Designing a helical minibinder against a DUF952 domain-containing protein

The surface that the binder covered on this eukaryotic DUF952 domain-containing protein was made mostly of helices and loops. It presented a patch of leucine, valine and phenylalanine side chains, a methionine beside a pair of histidines, and a scattering of acidic and basic residues. The 67-residue minibinder lay against it with its second and third helices.

Target sequence: MVFPTVSGEDAGRWAPTGLGDGTHAHSVPKRVFKLAIQEEVTAFNKSGKIESSLDATDGFIHLSDNVSARVVAKLFFTKATDLRLIELDAQKFEGPIQWIIGKMGDAQPDRKVLDRAKTTIHFLRSDGCVHVYGGVSTKWIVREEAVPLGADGVHIFPEWLDAM

Starting binder: DEYREKLEEFLKEVEKKLGKYDSERADLLKEYLREQAAKYGGNITKEDFEDAISKFKYFVRFFLARQ

Predicted structure:
């Protein structure tokens, strides 16, 4: 899949990036992740959409790169006994797909930018936040697995979270 | 400096708001925000302050959505 090349006023926001600050990886994260409790996963499967109530309120889908997923579990799913991890293939999202590299605090893409593609992925690189506009279908799930609590109260992630 | 004081005032307001929740999650979030604020060092620019505020508001909103 080929991402649209941006020219003109937005060119600097579309530069190829690595994961995290200063990483020189060759592309944005193709594997992106959703953390949810079982009730939420059941609702996703019923609706066909990866969309929590927070996502609906915000107007974009909150996803994580492989690094920030652990932070999200620690801070927002603390000691959840029914936590699940969903891997999505961002390359299969409804096309055309555009990527915008930014940081926390950047304005959301405006309508003119969003209208350039069916799916816009705003990657807040230093925080590992992956914000998706245009919706995410459950048919793009690569795998889904329980994330159990360990004896120390820390969630044990599957090894595939860290796979390249 | 001016923005360091503004950040501290904001953090105190956030900690007061989170103090309404007697939970481990609230304590972990307070600790995390303080750790993140410490990373800005001694000279906090207006841009650093605005970035910090945006990040902290994001985490607080996510926390509240899970309550």
């Amino acid at each position: 899949m080929v991402f649209p090349t941006v020219s003109g006023e937005d060119a600097g926001r579309w530069a190829p990036t690595g994961l995290g600050d200063g990483t020189h990886a060759h592309s944005v994260p193709k594997r992106v992740f959703k953390l949810a409790i079982q009730e939420e996963v059941t609702a996703f499967n019923k609706s066909g959409k990866i969309e929590s109530s927070l996502d609906a309120t915000d107007g974009f889908i909150h996803l994580s790169d492989n690094v920030s997923a652990r932070v999200v579990a620690k801070l927002f799913f603390t000691k959840a006994t029914d936590l699940r991890l969903i891997e999505l293939d961002a390359q299969k999202f409804e096309g055309p797909i555009q990527w915008i590299i930014g940081k926390m605090g950047d304005a959301q893409p405006d309508r003119k930018v969003l209208d350039r593609a069916k799916t816009t992925i705003h990657f807040l690189r230093s925080d590992g936040c992956v914000h998706v506009y245009g919706g995410v279908s459950t048919k793009w799930i690569v795998r889904e697995e329980a994330v159990p609590l360990g004896a120390d109260g820390v969630h044990i992630f599957p090894e595939w979270l860290d796979a390249m | 400096d001016e923005y360091r004081e503004k950040l501290e005032e904001f953090l105190k307001e956030v900690e007061k708001k989170l103090g309404k929740y007697d939970s481990e999650r609230a304590d972990l979030l307070k600790e995390y925000l303080r750790e993140q604020a410490a990373k800005y060092g001694g000279n906090i620019t207006k841009e650093d302050f605005e970035d910090a505020i945006s990040k902290f508001k994001y985490f607080v909103r996510f926390f509240l959505a899970r309550q």

All structures and changes in binding described here came from computation, not measurement. Each trial was made on the running best and compared with it, and replacements always refer to the binder.

The first trial made the replacements S54A/F59Y in helix 3. Binder S54 had only grazed target M104 and G105, while F59 rested on target L75 and F76. The pair was predicted to strengthen binding and became the running best. A54 remained a marginal contact, and Y59 kept a ring against target F76. Alanine's preference for helices may have helped, but the contacts offered no clear explanation.

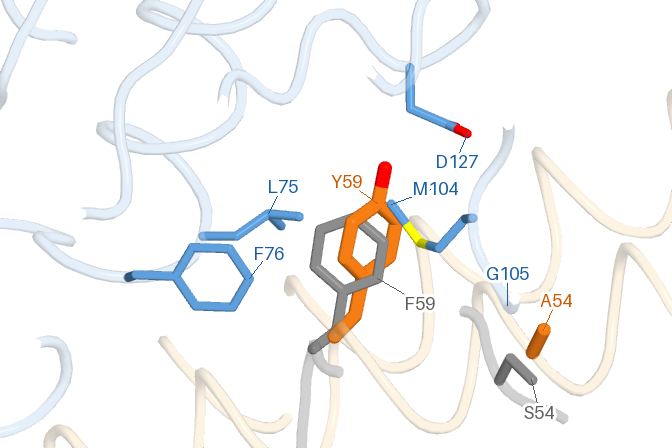
S54A/F59Y near target L75, F76, M104 and G105, with old side chains in gray, new ones in orange and target residues in blue. These views use one predicted model apiece and draw its polar contacts as dashes; the text counts only contacts that most of the models share.

Trial 2 introduced A65L/R66E. Binder A65 had touched target L54, and R66 had formed a salt bridge with target E40 while lying against F76 and F77. This variant was a poorer predicted binder. Both new side chains hardly reached the target, and binder F63 lost its contact with target F76. Putting a negative charge where an arginine had paired with E40 was a plausible cause.

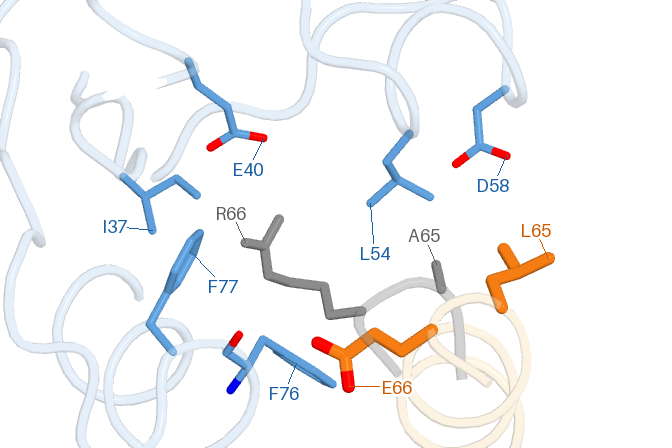
A65L/R66E with target E40, L54, F76 and F77.

In trial 3, Y59Q/R66M replaced the tyrosine on target F76 and the arginine paired with target E40. Binding was predicted to weaken sharply, and the variant had no reliable placement on the target. Glutamine lacks a ring and methionine a charge, so both packing and charge pairing may have suffered.

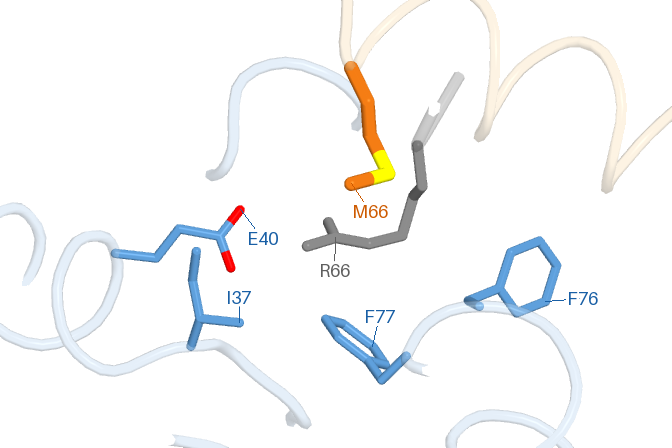
R66M beside target E40, F76 and F77.

Trial 4 combined E24Y/D51L/Y58F/R66V. Binder E24, D51 and R66 had formed salt bridges with target K79, K103 and E40, respectively. Binder Y58 had hydrogen-bonded to target H62 and H131, nestling among them, M104 and C129. The combination was predicted to be severely damaging, and its bound position was uncertain. Removing so many polar partners at once was a likely reason.

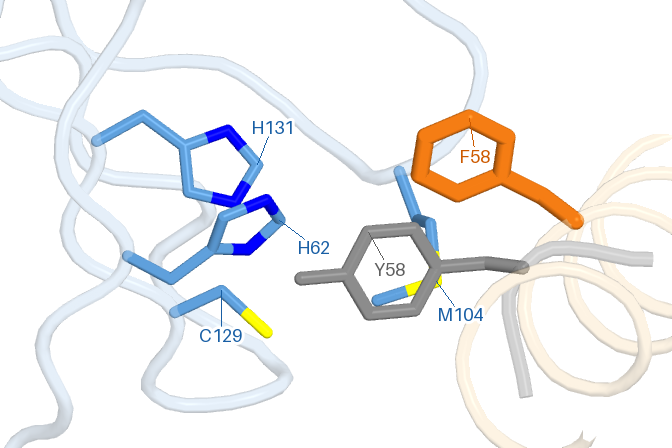
Y58F, laid onto the earlier design's pose, with target H62, M104, C129 and H131.

Next came E24K/Y58F/F62N/F63I, in trial 5. Besides the E24 salt bridge and the histidine contacts of Y58, this involved binder F62, which sat on target L54 and F76, and F63, which also met F76. The set was predicted to diminish binding greatly, and no dependable complex emerged. K24 could have repelled target K79, and a polar asparagine probably suited the hydrophobic patch poorly.

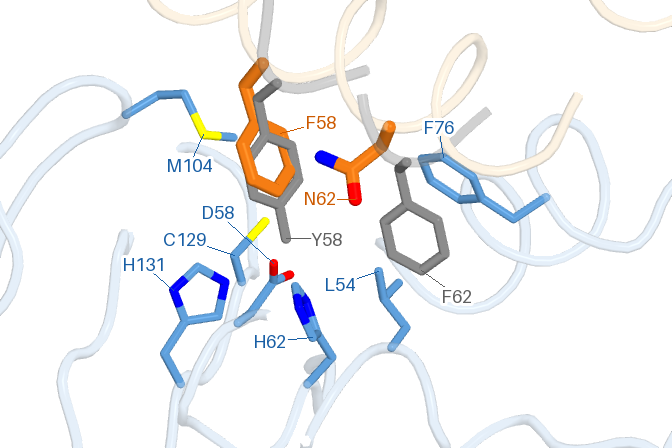
Y58F/F62N among target L54, H62, F76, M104 and H131.

Trial 6 tested Y32H/Y59F/R61I/F63P. Binder Y32 had covered target V71 and L75, Y59 and F63 had leaned on target F76, and R61 had paired with target D58. The result was a far poorer predicted binder whose position could not be trusted. Proline tends to break helices, which made F63P a suspect alongside the removal of R61's charge. Y59F merely restored the starting residue.

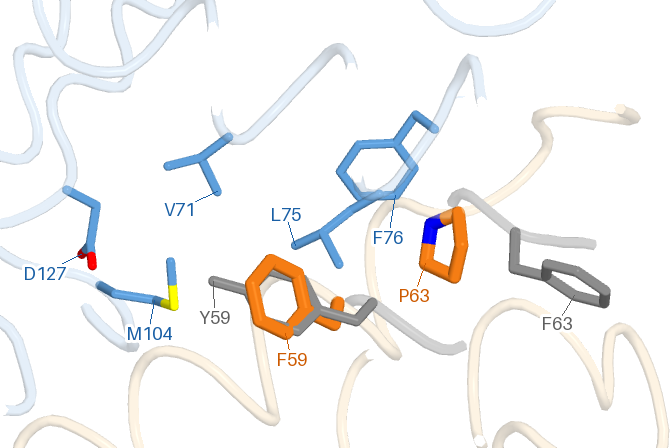
Y59F/F63P with target V71, L75, F76 and M104.

Trial 7 made the single replacement L28V in helix 2, where the leucine lay against target T78 in the running best. It was predicted to boost binding and was carried forward. V28 met target K74, and binder L29 and Y59 both gained contact with target L75. The shorter side chain may have let its neighbors settle more closely around that leucine.

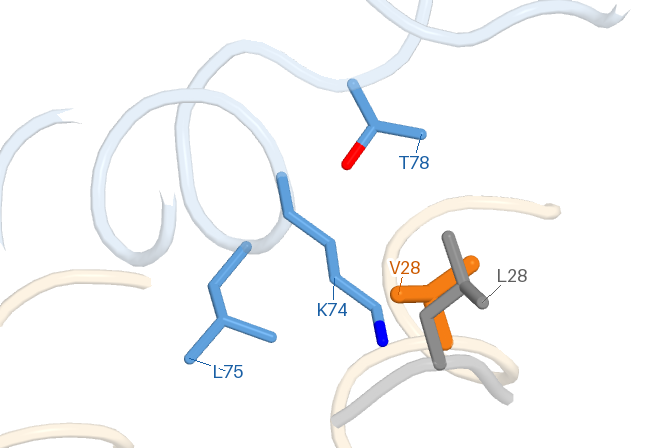
L28V next to target K74, L75 and T78.

In trial 8, the replacements were R25L/L29K/D51E/R61S. Binder R25 had touched target T78, L29 had covered target L75, and D51 and R61 had paired with target K103 and D58. Together they were predicted to weaken binding heavily, leaving no convincing bound arrangement. A lysine against hydrophobic L75 and a serine unable to form a salt bridge with D58 were plausible liabilities.

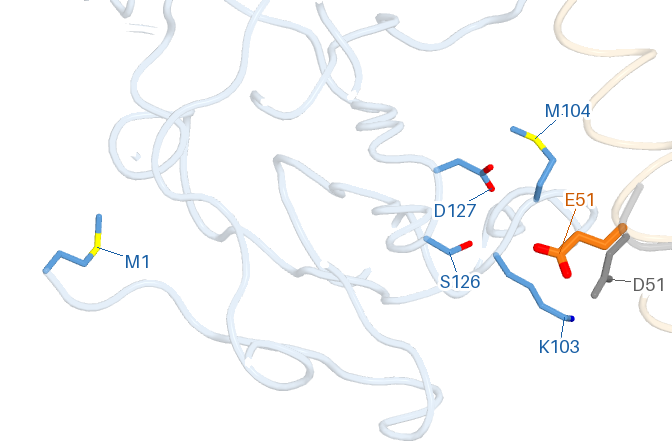
D51E near target K103, M104 and D127.

Trial 9 paired K55S/R66Y. Binder K55 had lain on target M104 and formed a salt bridge with D127. R66, beyond its contacts with target E40, F76 and F77, now also hydrogen-bonded to the F76 backbone. The pair was predicted to be damaging. The binder shifted, Y66 only brushed target L54 and F77, and binder Y58 lost its hydrogen bond to target H131. S55 and Y59 hydrogen-bonded to target D127, but apparently did not make up for the lost charge pairs.

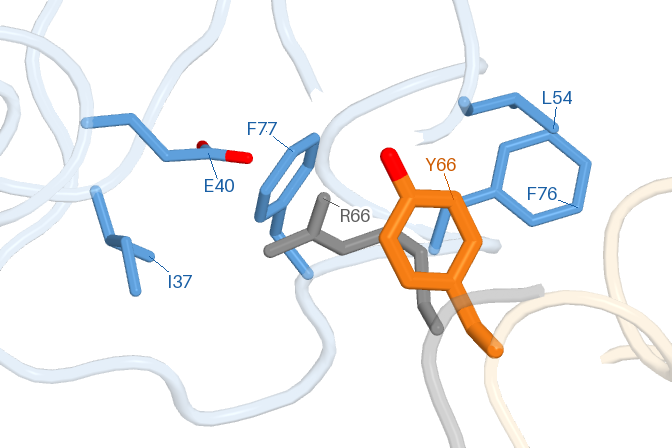
R66Y with target E40, L54, F76 and F77.

Trial 10 brought in E47L/Y58E. Binder E47 had no lasting contact with the target, whereas Y58 engaged target H62, M104, C129 and H131. This was a much poorer predicted binder, and it could not be placed with any certainty. The trial could not separate the effect of exchanging a ring for a charge at 58 from that of a hydrophobic residue at 47, away from the interface.

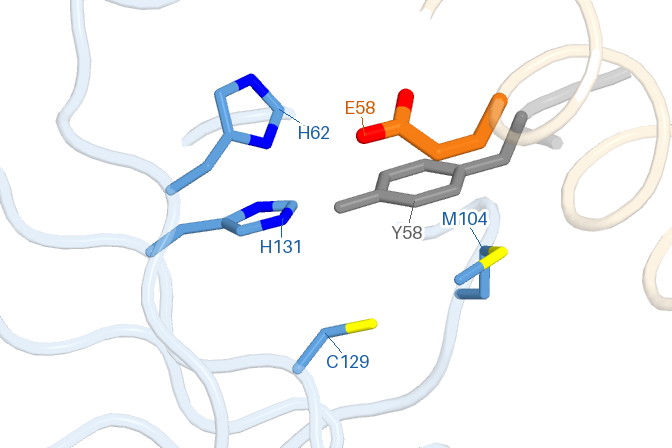
Y58E facing target H62, M104, C129 and H131.

For trial 11, A54T/R61L changed the alanine, by then resting on target M104, and the arginine paired with target D58. The replacements were predicted to diminish binding substantially. The binder moved, T54 only skimmed target M104 and G105, and L61 found no steady partner. Binder D51 also parted from target K103, and Y58 from target H62. The missing R61 salt bridge or threonine's branched side chain could have unsettled helix 3.

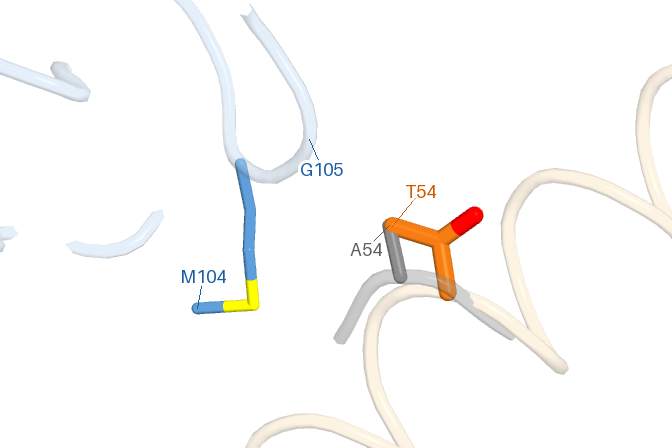
A54T beside target M104 and G105.

Trial 12 remodeled helix 3 with Y58L/Y59R/F62L/F63Y. Binder Y58 had occupied the histidine site, Y59 had spanned target L75, F76 and M104, F62 had covered target L54 and F76, and F63 had met F76. A large loss of binding was predicted. In a shifted complex, L58 retained only target M104 and R59 only F76, while L62 and Y63 kept their predecessors' partners. Placing arginine's charge on a hydrophobic surface may have been costly.

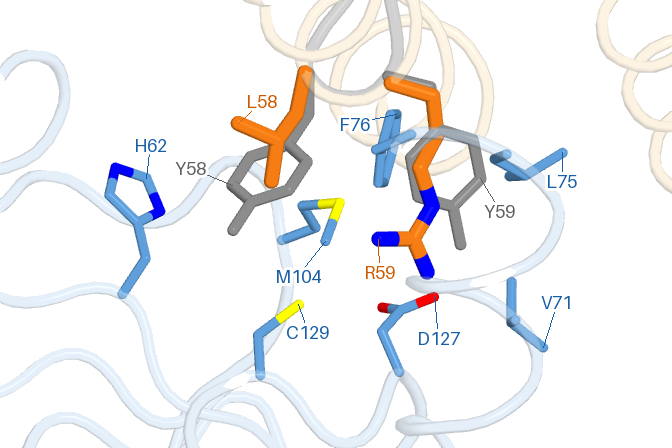
Y58L/Y59R with target H62, L75, F76 and M104.

Trial 13 used R25Y/R66V, replacing the arginine on target T78 and the one linking target E40, F76 and F77. The pair was predicted to be strongly damaging. Y25 spread over target F76 through K79 and hydrogen-bonded to the K79 backbone, but V66 scarcely reached target L54. Binder Y58, F63 and A65 lost their packing on target H62, F76 and L54, respectively. The gains on helix 2 apparently did not offset the losses along helix 3.

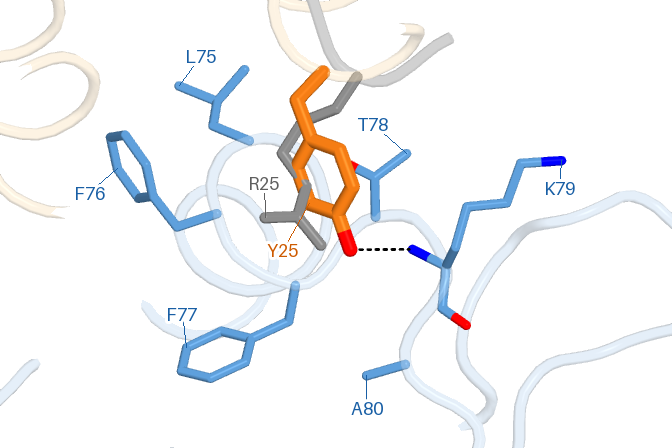
R25Y alongside target F76, F77, T78 and K79.

Trial 14 made Y58E/F62I, changing the tyrosine bonded to target H62 and H131 and the phenylalanine on target L54 and F76. This was predicted to be advantageous and gave a new running best. I62 kept both hydrophobic partners, E58 touched only target M104, and binder A65 left target L54. These contacts did not explain the gain, but the histidine hydrogen bonds were evidently dispensable here. Since Y58E had also appeared in trial 10, its effect seemed to depend on the accompanying replacement.

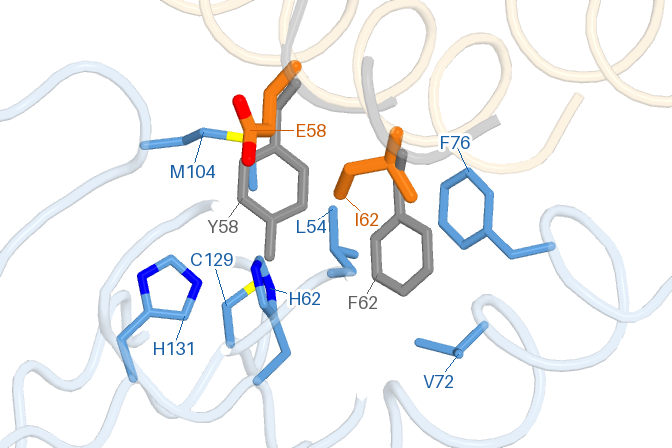
Y58E/F62I with target L54, H62, F76, M104 and H131.

In trial 15, K6L/R25G/D51E/L64A were made together. Binder K6 and L64 had no consistent target contact, R25 lay on target T78, and D51 paired with target K103. The variant was a better predicted binder, and all four replacements were kept. L6 and A64 stayed off the target, and G25 just grazed T78. E51 lay against K103 without the salt bridge and came near the like charge of target D127. Nothing in these contacts accounted for the improvement, and no single replacement could be credited.

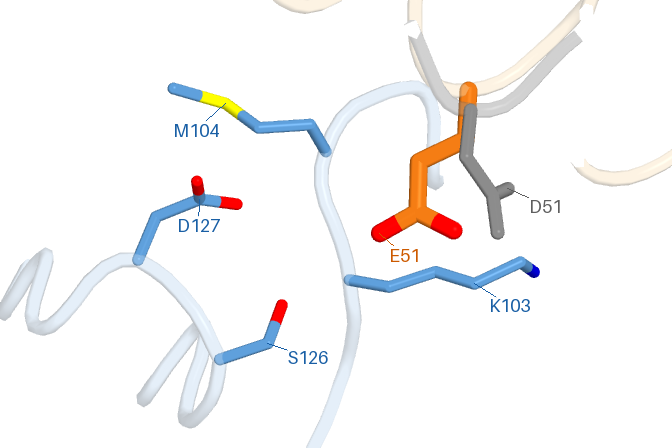
D51E with target K103, M104, S126 and D127.

Trial 16 made E2T in helix 1, where the glutamate had no regular contact with the target. It was predicted to be tolerated, with binding about the same, and was not carried forward. T2 also stayed clear of the target, which probably explained the neutral result.

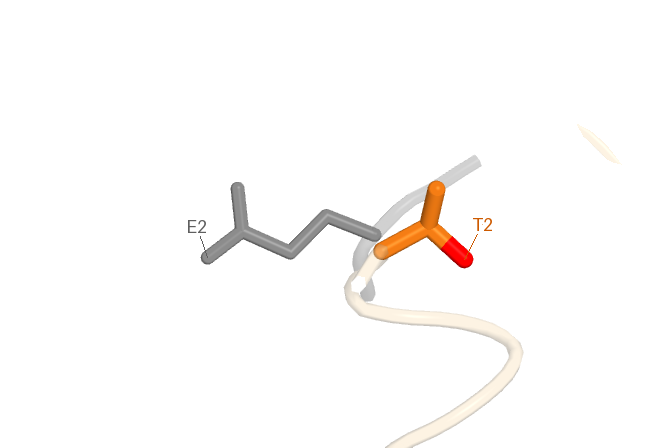
E2T, with no target residue near enough to be drawn.

Trial 17 tested K16A, at a helix 1 lysine that also lay outside the interface. Predicted binding was essentially unchanged, and the running best stood. A16 gained no contact, so the target was presumably indifferent to the exchange.

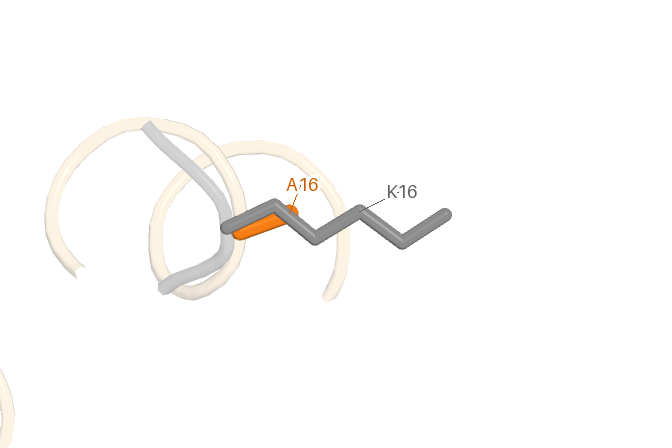
K16A, with no target residue within drawing range.

The best design overall came from trial 15 and carried K6L/R25G/L28V/D51E/S54A/Y58E/F59Y/F62I/L64A. It was a far better predicted binder than the start, with a confidently modeled interface.

Final binder: DEYRELLEEFLKEVEKKLGKYDSEGADVLKEYLREQAAKYGGNITKEDFEEAIAKFKEYVRIFAARQ

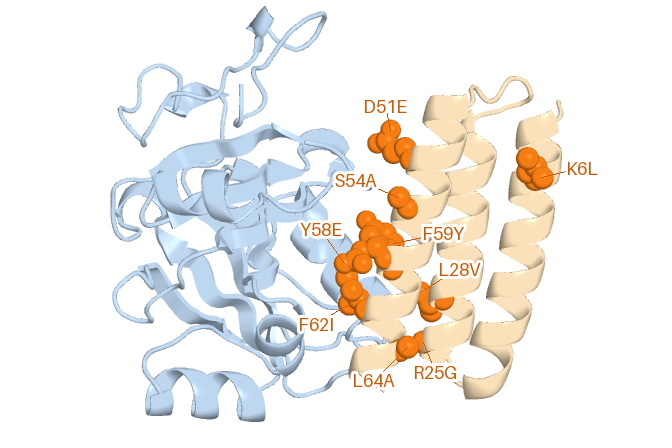
The whole final complex, with the target in pale blue, the binder in pale orange and side chains that differ from the start as orange spheres.

The predictions favored hydrophobic cover over target L54, V71, L75 and F76. Binder L29 and Y32 supplied it from helix 2, and Y59, I62 and F63 from helix 3, with a ring at 59 and either phenylalanine or isoleucine workable at 62. Valine was preferred to leucine at binder 28, beside target K74, the only gain traced to a single replacement. Small residues suited the best design at 25 and 54.

Around this patch, the predictions favored charged partners: binder E24 for target K79, K55 for D127, R61 for D58 and R66 for E40. Every variant that replaced one of these fared worse, as did every one that replaced F63, though always in company with other edits. Binder 51 accepted either acidic residue near target K103, and 58 could give up its ring alongside I62, even though E58 ended up near the like charge of target D58. The changes to avoid, on these predictions, were removing the arginines at 61 and 66, putting charged or small polar side chains on the hydrophobic patch, and introducing proline into helix 3.